# Designing a minibinder for a fatty acid-binding protein

The target is a fatty acid-binding protein from Protostomia: MVEALVGTWKLESSENFDELLKELNVGFMVRKVATSSKPNVEISKNGDEWTIKTISLKTTESKFKIGEEFEEHKADGSKGKSTFTIDGDKLVQKSDNQGKEYFTTREVEGGKLKVTVKAGNVTCIRTYVKA

The starting binder is a helical protein of 87 residues: SKAEELLRIFYEAAKVYTMILQIARKEGKPEVVKYLEEIDKEIEKNVGEIEKFLENALEIVKDRPDLVEFIEEALKEAREAIAKANQ

The site has two parts. A target helix presents the hydrophobic side chains of Phe28, Met29, Val30 and Val33, along with Arg31, Lys32 and Ser36. Nearby loops contribute Gly27, Leu57, Lys58 and the stretch from Ala75 to Ser78. The binder's first helix spans both parts, while its second meets the target around Phe28.

None of these binders has been made or tested, so all structures and binding effects are computed predictions. Each design is built on the best one so far, called the parent sequence, and compared with it.

1. Would ordering L67V give me a better binder than I have now? No, the prediction is an equivalent one. Leu67, in the binder's fourth helix, has no lasting contact with the target, and neither does the smaller valine. The parent sequence stays.

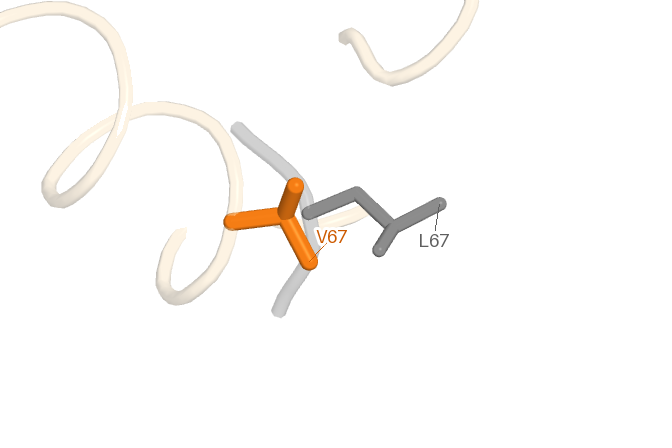
L67V, with the old binder laid onto the new pose, shows the old side chain in gray and the new in orange; target residues, blue in close-ups, are too distant to appear. Throughout, dashed lines are the polar contacts of just the one model drawn; the text counts only contacts that most of the models share.

2. Is Q22Y+R25N+E44M a gain or a loss for binding? A predicted loss. On the binder's first helix, Tyr22 adds a contact with target Lys58, while Asn25 keeps the hydrogen bond to the backbone of target Asp76 but loses the salt bridge and the Ser78 contact. On the second helix, Met44 still touches target Phe28 but cannot pair with Arg31. Binder Val47 also leaves Phe28. The missing salt bridges are a plausible cause, though the mutations are not tested separately, and none is kept.

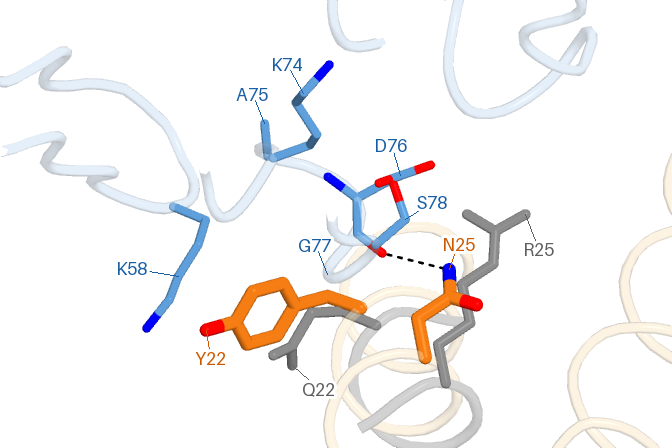
Q22Y and R25N beside target Lys58 and the stretch from Lys74 to Ser78.

3. Does Y17F weaken or strengthen the binder's grip? Neither: the modelled grip is essentially unchanged. Either ring at this first-helix position rests against target Met29, suggesting that the hydroxyl adds little. The parent sequence keeps Tyr17.

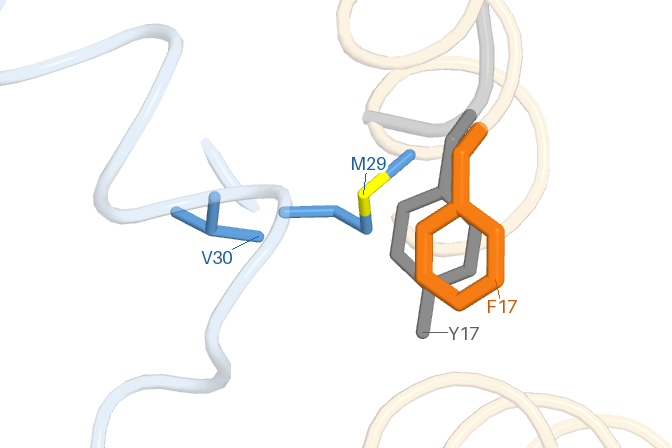
Y17F beside target Met29 and Val30.

4. Would Q22M+R25Y+I71L bind more weakly than the parent sequence, or more strongly? Far more weakly, by prediction, so it is dropped. No reliable bound arrangement emerges, leaving the new contacts unknown. Binder Gln22 and Arg25 both meet target Asp76 and Gly77 in the parent, whereas Ile71, in the fourth helix, has no stable contact. That casts suspicion on the loop-facing mutations without singling out either.

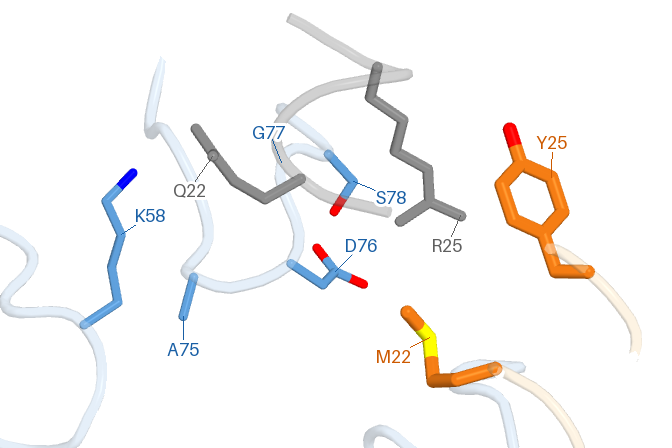
R25Y and Q22M, laid onto the earlier pose, near target Lys58 and Ala75 to Ser78.

5. Would V47P compromise the binder's hold? Unlikely; the hold is predicted to tighten. Val47, in the binder's third helix, touches target Phe28. Proline gives up that contact, while binder Tyr17 gains one with target Val30. Proline restricts the backbone and might adjust how the helices sit, but the contacts alone do not explain the gain. V47P joins the parent sequence.

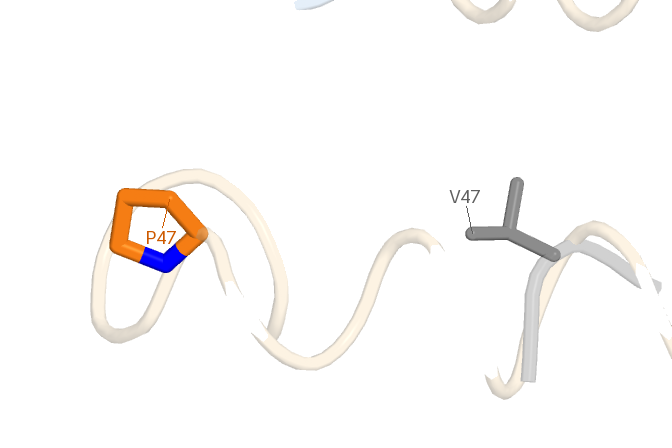
V47P, with the old binder laid onto the new pose and no target residue near enough to draw.

6. Would I43T give me a better binder? No, it is predicted to give a worse one. Ile43, in the binder's second helix, lies against target Met29, as does threonine. A smaller, more polar side chain is probably a poorer partner for the greasy methionine. Ile43 stays.

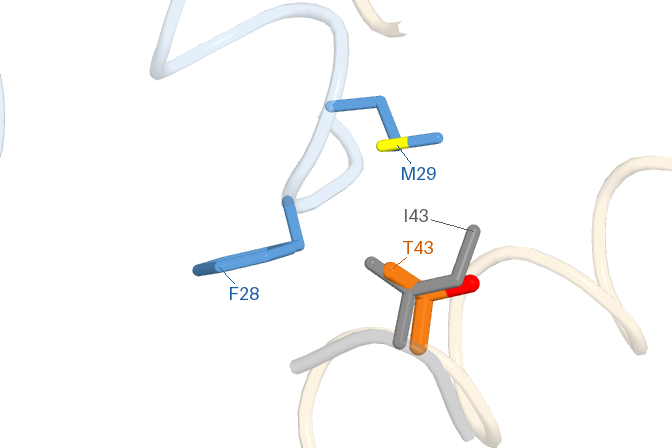
I43T beside target Phe28 and Met29.

7. Does A14V count as a gain or a loss? A large loss in computed binding. Ala14, in the binder's first helix, sits against target Met29. Valine reaches Val30 as well, but binder Phe10, Tyr11 and Lys15 lose their respective contacts with target Met29, Ser36 and Leu57, and binder Leu7 meets Ser36 instead. The extra bulk seems to disturb a close fit along the helix, so alanine remains.

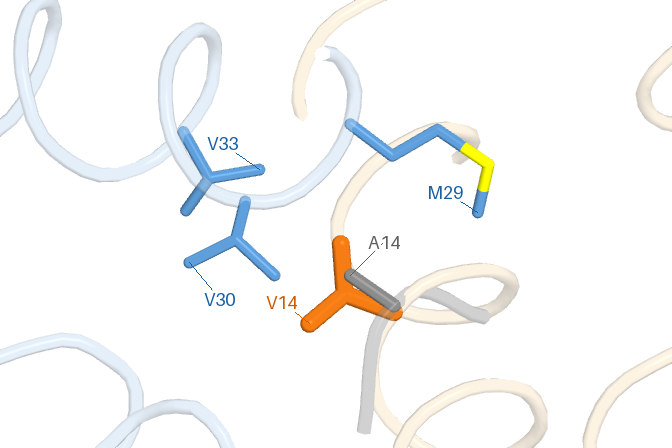
A14V, with the old binder laid onto the new pose, near target Met29, Val30 and Val33.

8. Does D40E strengthen or weaken the grip? It greatly weakens the predicted grip. Asp40, in the binder's second helix, nestles against target Gly27 and Phe28 and hydrogen-bonds to the backbone of Phe28 and Met29. A carboxylate suits the start of a helix, where backbone NH groups lie exposed. Glutamate keeps these contacts, but the binder shifts: among other changes, its Tyr11 trades target Ser36 for Lys58, its Lys15 loses Leu57 and its Tyr17 loses Val30. The longer side chain apparently makes the same bonds at a cost to the surrounding fit. Asp40 stays.

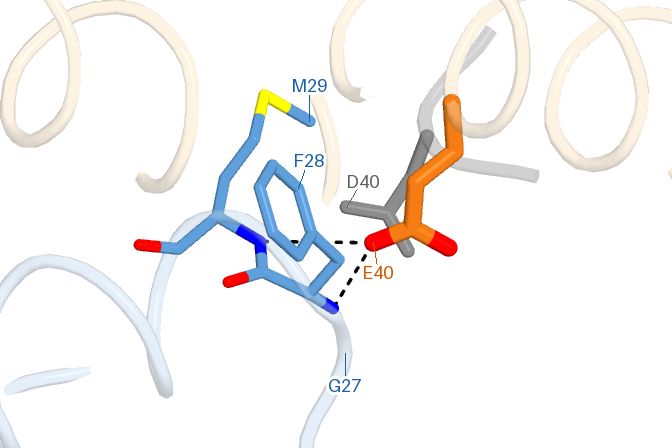
D40E beside target Gly27, Phe28 and Met29.

9. Would F10M+D40L+I43V bind more strongly or more weakly? Much more weakly, the prediction says, with no dependable placement on the target. In the parent sequence, binder Phe10 reaches from the first helix to target Phe28, Met29 and Lys32, and binder Ile43 also touches Met29. Leucine cannot make the side-chain hydrogen bonds of Asp40, a likely problem, but altered packing could contribute too. The design is set aside.

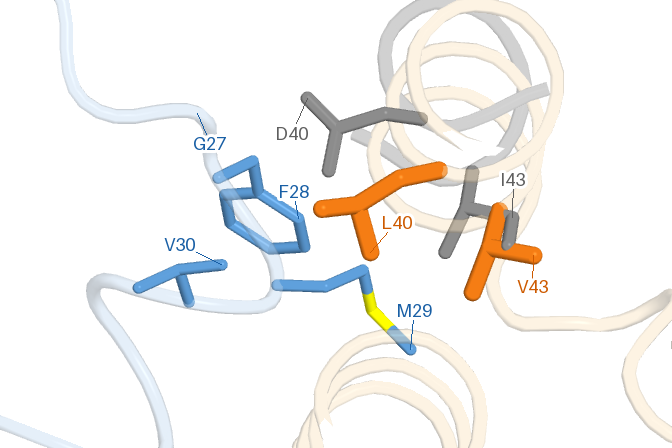
D40L and I43V, laid onto the earlier pose, beside target Gly27 to Val30.

10. Is I43Y likely to compromise the hold? Yes, the modelled hold suffers badly. Tyrosine touches target Met29 just as binder Ile43 does, so the contacts offer no explanation. Together with the threonine result, this suggests a position that needs a nonpolar side chain of moderate size. The parent sequence is unchanged.

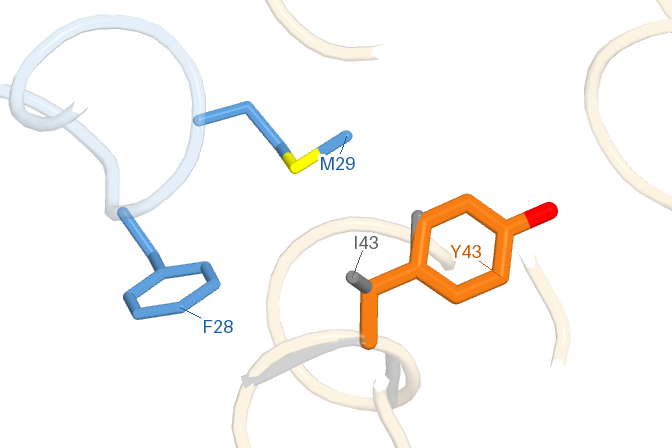
I43Y beside target Phe28 and Met29.

11. Would ordering Q22I get me a better binder? Yes, a better one by prediction. Binder Gln22 touches target Asp76 and Gly77, whereas isoleucine touches Asp76 and Lys58, perhaps favoring the hydrocarbon part of the lysine. Along the same helix, binder Thr18 moves from target Val30 to Leu57, which binder Met19 now reaches too, while binder Phe10 loses target Lys32. Better packing against the loops may explain the gain. Q22I is carried forward.

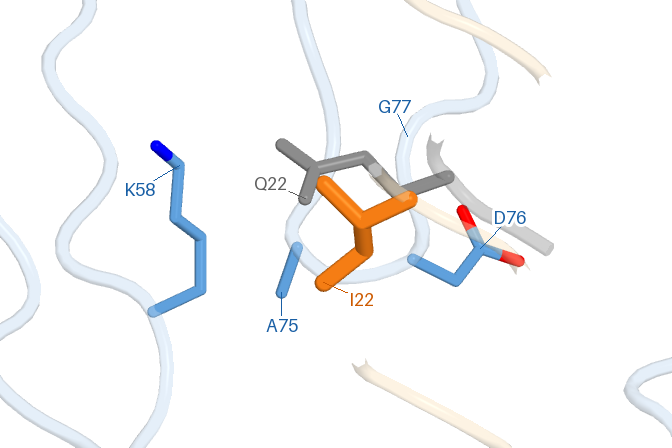
Q22I near target Lys58, Ala75, Asp76 and Gly77.

12. Is D40I+I43L+I50L a gain or a loss? A heavy predicted loss, with no trustworthy bound structure to inspect. Binder Asp40, Ile43 and third-helix Ile50 all engage target Met29 in the parent sequence, and the first two also touch Phe28. The leucines preserve hydrophobic character but change shape, while Ile40 has no side-chain hydrogen bonds to offer the target backbone. This fits a need for aspartate without isolating it. None of the mutations is kept.

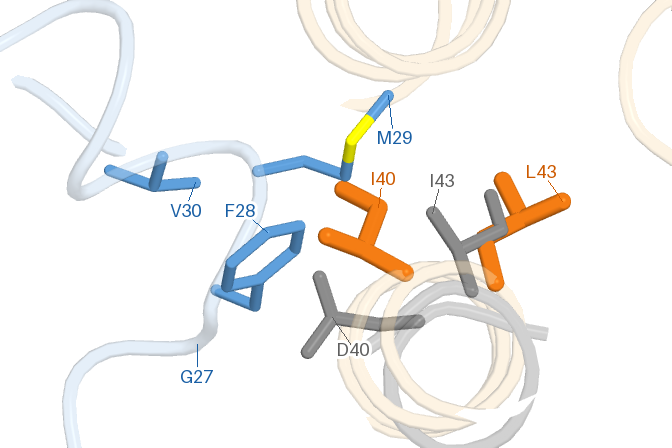
D40I and I43L, laid onto the earlier pose, beside target Gly27 to Val30.

13. Does F10I+Y17F+G48F weaken or strengthen the grip? It strengthens the computed grip, though the contacts do not reveal why. Binder Ile10 only grazes target Phe28 and Met29, where Phe10 makes fuller contact. Binder Phe17 keeps target Met29 and Val30, and Phe48, in the third helix, has no persistent target contact. Binder Thr18 and Met19 also lose target Leu57, and binder Ile50 loses Met29. Y17F alone is about neutral in an earlier parent, but no single mutation can be credited here. All three enter the parent sequence.

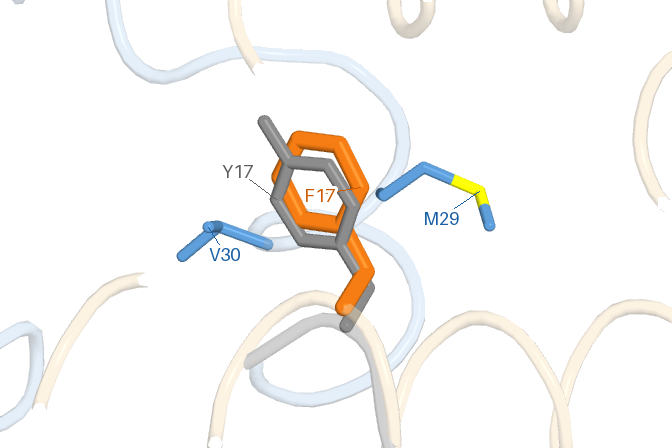
Y17F with target Met29 and Val30.

14. Would A13E+R25K+A85E bind more weakly than the parent sequence, or more strongly? It is expected to bind far more weakly. Binder Lys25 keeps the positive charge and the hydrogen bond to the backbone of target Asp76, yet loses the salt bridge and the Ser78 contact. Binder Glu13, like alanine, just brushes target Met29, but brings a charge near that hydrophobic patch. Either change could be costly. New contacts, including a hydrogen bond from fourth-helix Glu85 to the backbone of target Leu57, do not compensate, and the design is dropped.

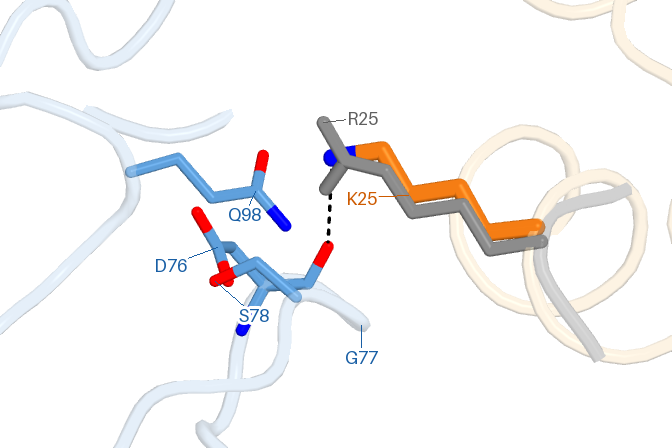
R25K near target Asp76, Gly77, Ser78 and Gln98.

15. Would Y11R+K15M+E44Y compromise the hold? Yes, severely, according to the prediction. Binder Tyr11 rests on target Ser36, whereas arginine only skims Lys32. Binder Met15 makes fuller contact with target Leu57 than lysine does. Binder Tyr44 keeps target Phe28 but forfeits the salt bridge to Arg31, and binder Ile43 slips off Phe28. Removing an acid and adding an arginine near these basic target residues may be unfavorable, though the effects cannot be separated. The parent sequence stands.

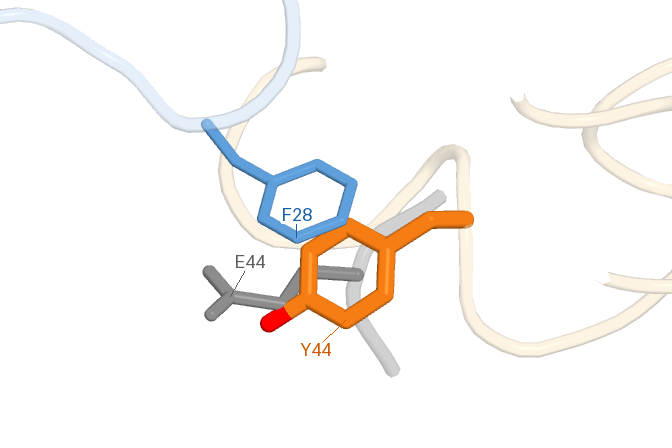
E44Y beside target Phe28, with the old binder laid onto the new pose.

16. Would F17I+R25Y+E44F give me a better binder than I have now? No, it is predicted to be far worse, and its position on the target is uncertain. It removes the binder's ring against target Met29 and Val30, along with the charges that pair with target Asp76 and Arg31. Any of those losses could matter, and the mutations are discarded.

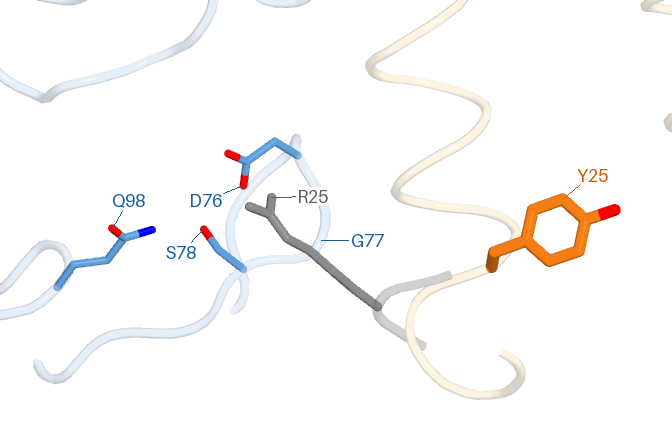
R25Y, laid onto the earlier pose, near target Asp76, Gly77, Ser78 and Gln98.

The best overall is design 13, which carries F10I+Y17F+Q22I+V47P+G48F: SKAEELLRIIYEAAKVFTMILIIARKEGKPEVVKYLEEIDKEIEKNPFEIEKFLENALEIVKDRPDLVEFIEEALKEAREAIAKANQ

It is predicted to bind far better than the starting binder, and its interface is modelled with confidence.

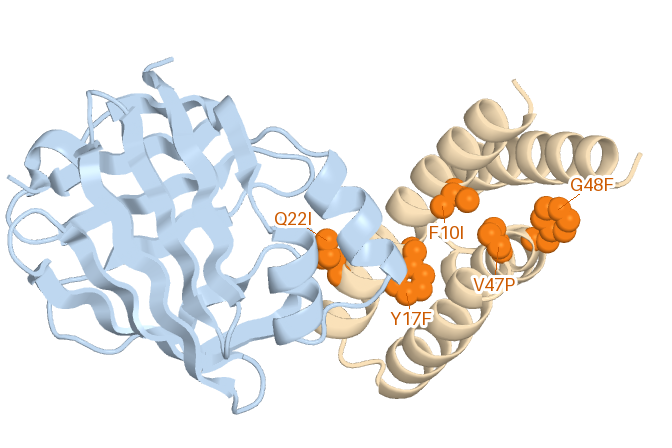
The final complex, with the target in pale blue, the binder in pale orange and the side chains that differ from the start as orange spheres.

So what does this target want from a binder? Around its Phe28, Met29 and Val30, the predictions favor closely fitted nonpolar side chains: a small alanine at binder position 14, an aromatic ring at 17 and isoleucine at 43. They also favor isoleucine at 22, against target Lys58 and Asp76, and the best design retains Tyr11 against target Ser36. Binder Pro47 appears to help indirectly, while Ile10 and Phe48 are supported only in combination with Phe17.

Among polar contacts, the clearest predicted preference is for binder Asp40, bonded to the backbone of target Phe28 and Met29, where even glutamate fares much worse. The predictions also favor keeping binder Arg25 paired with target Asp76 and binder Glu44 with target Arg31, although that evidence comes only from combined mutations. They argue against giving up those salt bridges, replacing Asp40, adding bulk at 14, or putting a small polar or large aromatic side chain at 43.